User: The target is a DUF4279 domain-containing protein from Bacillaceae.

Target sequence: MIIFFMNQFKSILELNNIEERNMDHTSVMTYFEIKGDNFPIEYVTKLLEINPTNSYIKGEEIITTRKRKIIPIKRRYRTYTSWKLSTNYIETLDANKQAKEIIGSLLSKVNELIAIKRIYECEFVLMQVPIIENGCCSGIWYDQDVINFCSKIEASIEIDLFANPYESDWDLDD

Starting nanobody, numbered sequentially: QVQLVESGGGLVQVGGSLRLSCVVSGSISNILIMGWYRQAPGKRREMVADIFYNGITNYAGSVKGRFTISRDNAKKTSYLQMNNVKPEDTGVYYCRLYSSETYWGQGTQVTVSS

All structures and effects on binding here are computational predictions, not measurements.

In the first trial, does I33F/N58F weaken the nanobody's interaction with the target?

Expert: Yes, it is predicted to weaken it. In CDR1, I33 packs against the target's A115 and I119, while the larger F33 keeps only I119. In CDR2, F58 lies against the target's P40 and Y43, as N58 does. The binder also loses I56's backbone hydrogen bond to target Y43 and Y98's contact with target I119. The added rings may shift the fit, though neither can be blamed alone.

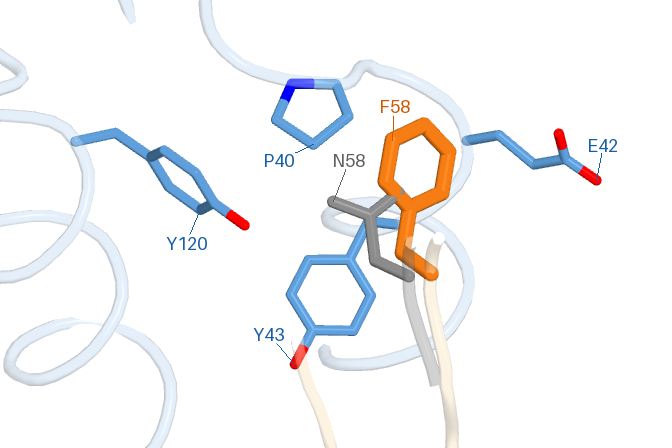
N58F near target P40, E42, Y43 and Y120, with the old side chain gray, the new one orange and target residues blue. Throughout, dashed lines are the polar contacts of just the one model drawn; the discussion ignores those that don't recur across predictions.

User: Is the starting design improved by D50N/N58P/Y98F?

Expert: It appears not; predicted binding is much worse, with no reliable pose. Originally, binder D50 hydrogen-bonds to target Y120, and Y98 in CDR3 rests on the target's helical residues I114, A115, R118 and I119. Removing D50's charge could weaken its bond and proline could strain CDR2, but the mutations cannot be separated.

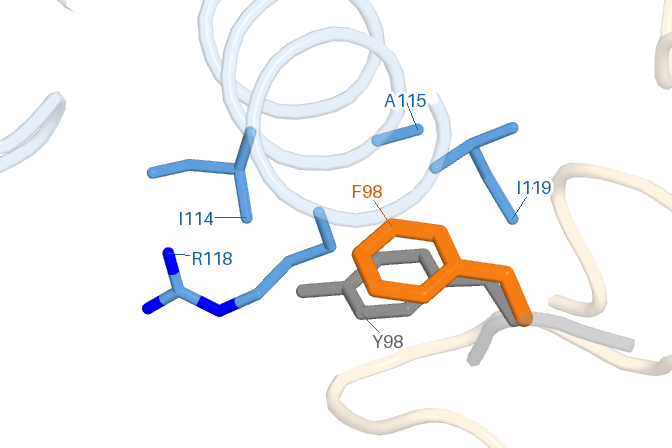
Y98F overlaid on the earlier pose, beside target I114, A115, R118 and I119.

User: Is I33T alone likely to be harmful?

Expert: Yes, it is predicted to harm binding, and the complex becomes uncertain. Threonine is smaller and more polar than isoleucine, so in this design it may cover the target's nonpolar A115 and I119 less well.

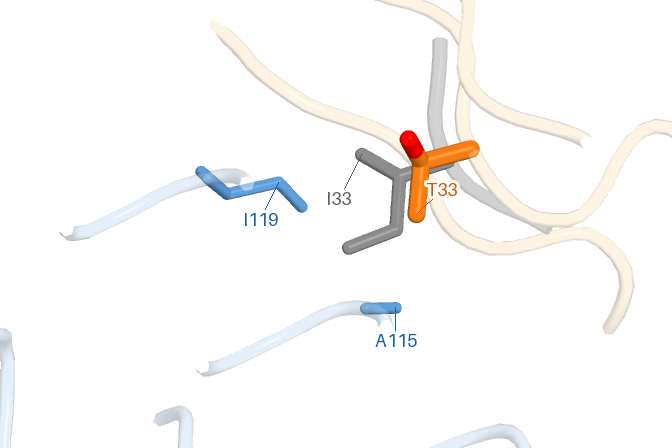
I33T beside target A115 and I119.

User: What is the impact of I56L on binding strength?

Expert: Predicted strength increases, and this variant becomes the current lead. In CDR2, L56 retains the backbone hydrogen bond to target Y43 and the packing on Y43 and K46, and adds target L47. Leucine branches farther from the backbone than isoleucine, which probably helps it reach that nonpolar side chain.

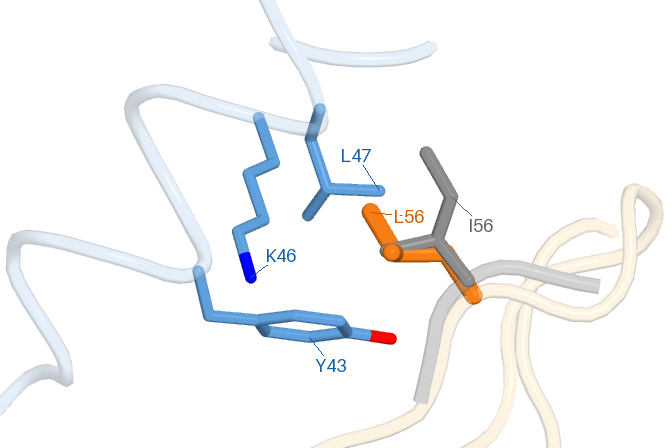
I56L with target Y43, K46 and L47.

User: Does adding T57P weaken the interaction?

Expert: No, the modelled interaction is essentially unaffected, so the current lead stays. Either residue at this CDR2 position only grazes target Y43. Binder D50 stops packing on Y43, at no evident cost.

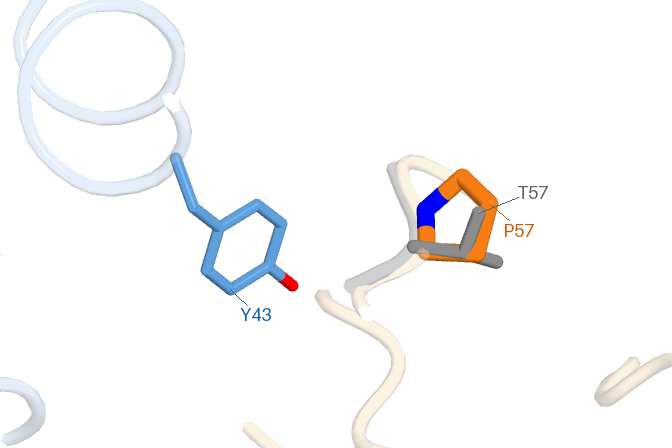
T57P next to target Y43.

User: Is the current lead improved by N30R/I33T/Y98F?

Expert: It appears not; predicted binding falls sharply, leaving no dependable pose. In the current lead, N30 in CDR1 has no stable target contact, I33 touches target A115, and Y98 covers the target's I114, A115, R118 and I119. I33T may contribute, given its earlier result, but it is not isolated here.

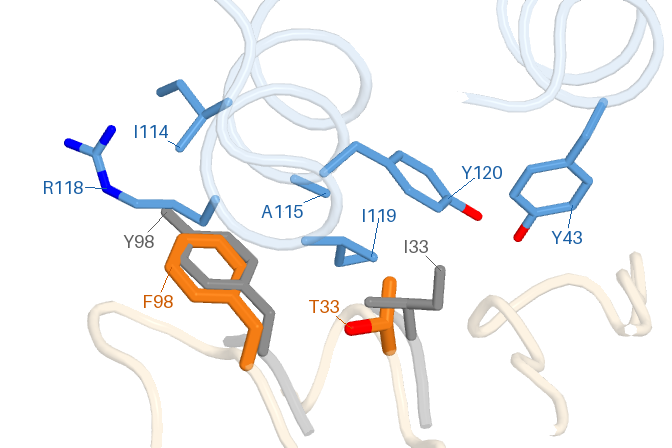
Y98F and I33T with target Y43, I114, A115, R118, I119 and Y120.

User: Is Y53K/T57P/Y98F likely to be harmful?

Expert: No, it is predicted to be beneficial, and all three mutations enter the current lead. In CDR2, Y53 brushes target E112, whereas K53 makes no lasting contact. P57 still grazes target Y43, and binder D50 again loses its packing there. F98 covers the same four target residues as Y98, suggesting that this largely nonpolar patch needs no hydroxyl. The contacts do not explain the gain.

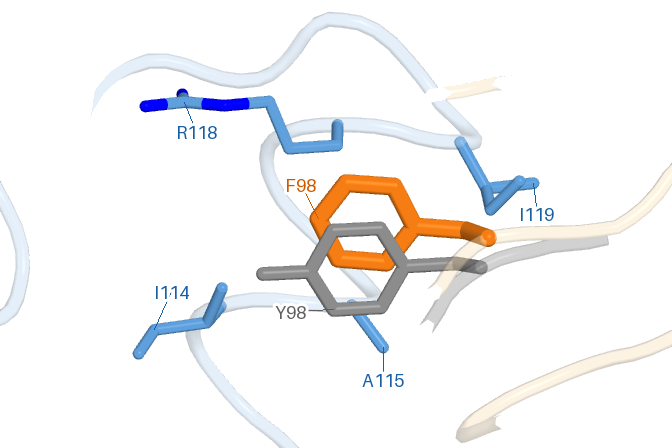
Y98F against target I114, A115, R118 and I119.

User: How does N30K/N58T affect binding strength?

Expert: Predicted strength decreases greatly. Binder N30 now lightly touches target N111, and K30 loses that contact. N58 packs on the target's P40 and Y43, but T58 keeps only Y43. Threonine's shorter reach is a plausible cause, although K30 may share the blame.

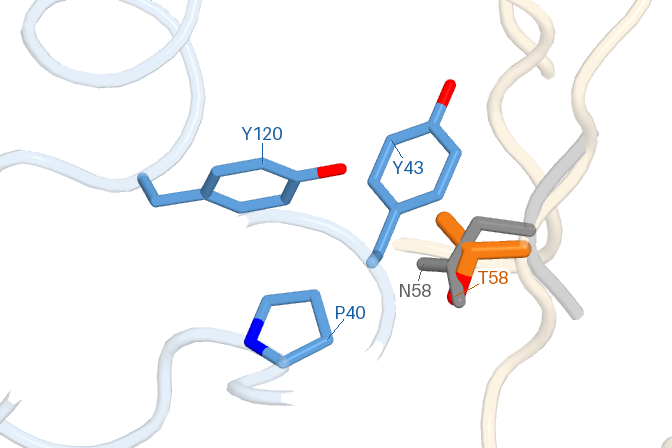
N58T near target P40, Y43 and Y120.

User: Does N30R/I33T weaken the current lead's interaction?

Expert: No, the predicted interaction tightens, and both mutations are carried forward. R30 has no consistent target contact, and T33 packs on target I119 as I33 does. Elsewhere, binder F52 gains target N111 and binder N58 gains a hydrogen bond to target Y120, while F52 loses its backbone bond to target Y43 and F98 loses target I119.

This suggests a small resettling of the interface. The variant differs from the poorly performing N30R/I33T/Y98F design only by Y53K/T57P, so the surrounding sequence evidently matters.

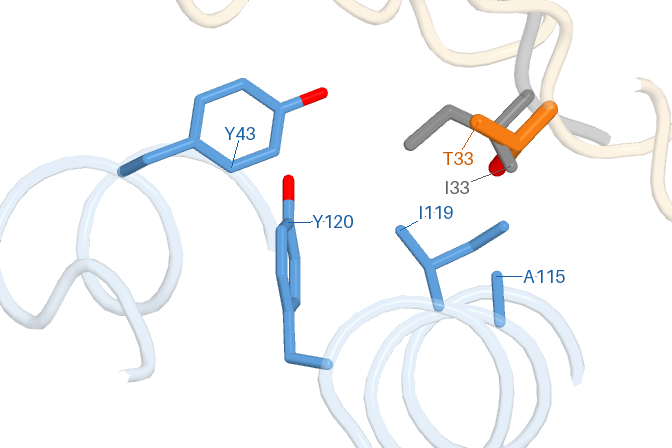
I33T with target Y43, A115, I119 and Y120.

User: Is this binder improved by T33V/L56I/F98Y?

Expert: It appears not; predicted binding is far worse. V33 still meets target I119, and Y98 keeps F98's contacts with target I114, A115 and R118. However, I56 loses the target's K46 and L47, and binder F52 loses target N111. That fits the earlier advantage of leucine at 56, without clearing the other mutations.

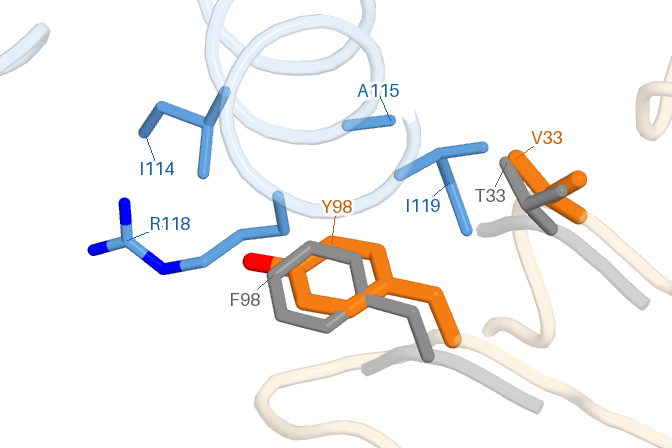
F98Y and T33V near target I114, A115, R118 and I119.

User: Is L32N/F98D likely to be harmful?

Expert: Yes, it is predicted to be very harmful, and no trustworthy pose emerges. In the current lead, L32 in CDR1 packs on target N111, and F98 on target I114, A115 and R118. Both mutations replace hydrophobic surface with polar groups. Aspartate could in principle pair with R118, but probably cannot replace the ring's packing.

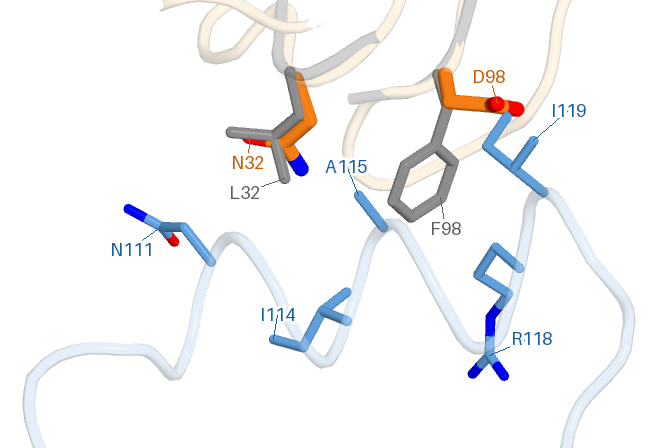
F98D and L32N overlaid on the earlier pose, with target N111, I114, A115, R118 and I119.

User: What does N54L/R96Q do to binding strength?

Expert: Predicted strength drops steeply, and the binder cannot be placed with confidence. N54 in CDR2 only skims target L47, whereas R96 in CDR3 hydrogen-bonds to the backbone of target R118 and packs on I119. Shorter, uncharged glutamine may be unable to do both, though N54L could also matter.

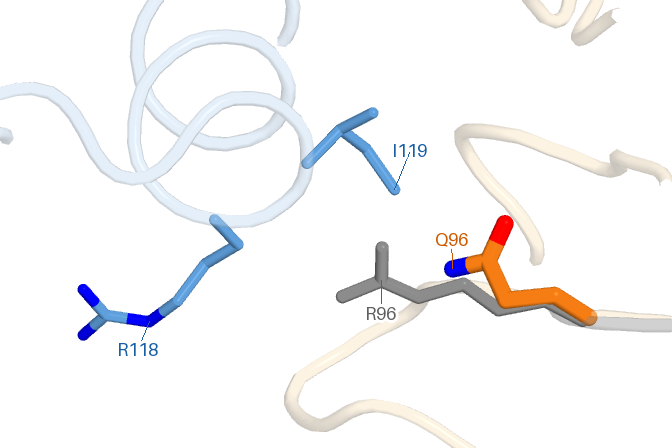
R96Q overlaid on the earlier pose, beside target R118 and I119.

User: Does L32I/I51L/F52G weaken the interaction?

Expert: Yes, the predicted interaction is much weaker, with no convincing pose. Beforehand, binder L32 packs on target N111, I51 hardly reaches target Y43, and F52 in CDR2 spans the target's L47, N111, E112 and A115. Glycine removes that whole ring, making it the likeliest cause beside two conservative swaps, although it is not tested alone.

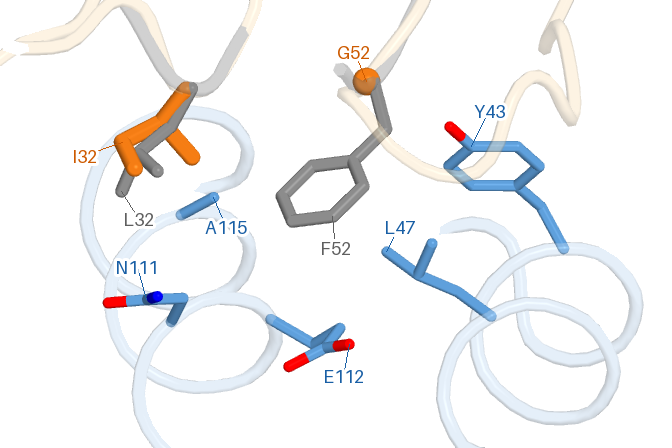
F52G and L32I overlaid on the earlier pose, with target Y43, L47, N111, E112 and A115.

User: Is the current lead improved by T33V/L56I/P57T?

Expert: It appears not; predicted binding worsens markedly. V33 keeps target I119, and T57 grazes target Y43 as proline does. I56 retains the packing on target Y43, K46 and L47 but loses the backbone hydrogen bond, and binder F52 again loses target N111. Both variants containing T33V/L56I fare badly, which casts suspicion on that pair.

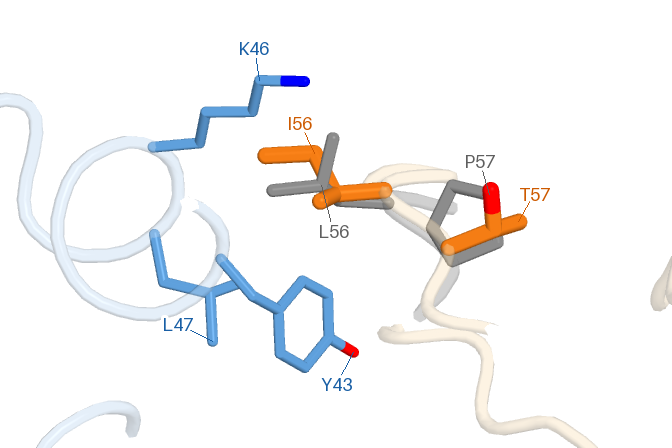
L56I and P57T with target Y43, K46 and L47.

User: Is D50W/P57V/F98L likely to be harmful?

Expert: Yes, a large loss of binding is predicted, and the pose is unresolved. Binder D50 packs on and hydrogen-bonds to target Y120, and tryptophan may crowd that site while removing the acceptor. V57 replaces a proline with little target contact, and L98 lacks the ring that covers target I114, A115 and R118. Their separate effects are unknown.

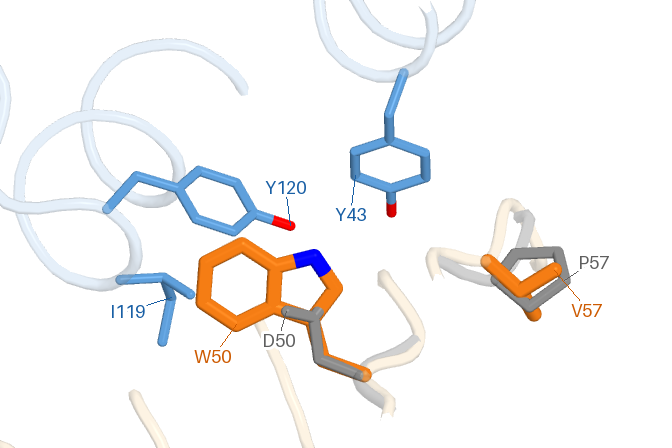
D50W and P57V overlaid on the earlier pose, near target Y43, I119 and Y120.

User: Which design is best overall?

Expert: The current lead, carrying N30R/I33T/Y53K/I56L/T57P/Y98F, has a confidently modelled interface and is predicted to bind far better than the starting design.

Its sequence: QVQLVESGGGLVQVGGSLRLSCVVSGSISRILTMGWYRQAPGKRREMVADIFKNGLPNYAGSVKGRFTISRDNAKKTSYLQMNNVKPEDTGVYYCRLFSSETYWGQGTQVTVSS

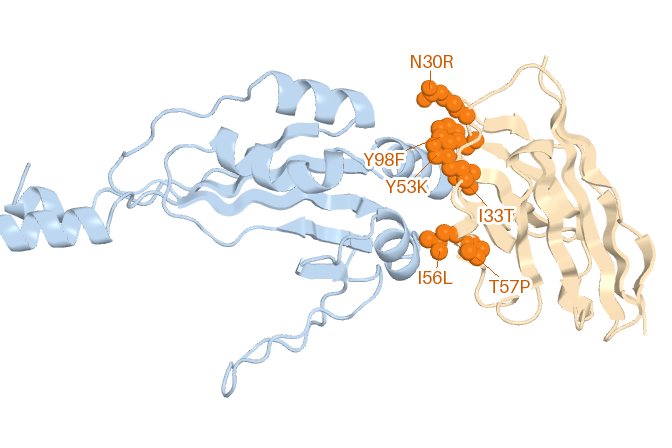
The whole final complex, with the target pale blue, the binder pale orange and the changed side chains as orange spheres.

User: What does this target want from a binder?

Expert: The predictions favor hydrophobic packing on its helices, supported by a few hydrogen bonds. The clearest preference is leucine at binder position 56, against target Y43, K46 and L47. The best design also places aromatic F52 across target L47, N111, E112 and A115, aromatic F98 on target I114, A115 and R118, and nonpolar L32 on target N111.

For polar contacts, the predictions favor keeping binder D50 and N58, both bonded to target Y120, and the long R96, bonded to the backbone of target R118. Binder T33 suits target I119 only in the later background, alongside R30, K53 and P57, which themselves make little contact.

The changes to avoid are losing the rings at binder positions 52 and 98, making 32 polar, replacing D50, N58 or R96, and restoring V33 and I56 as a pair of branched nonpolar side chains. Most of this evidence comes from combined mutations, so each individual preference remains an inference.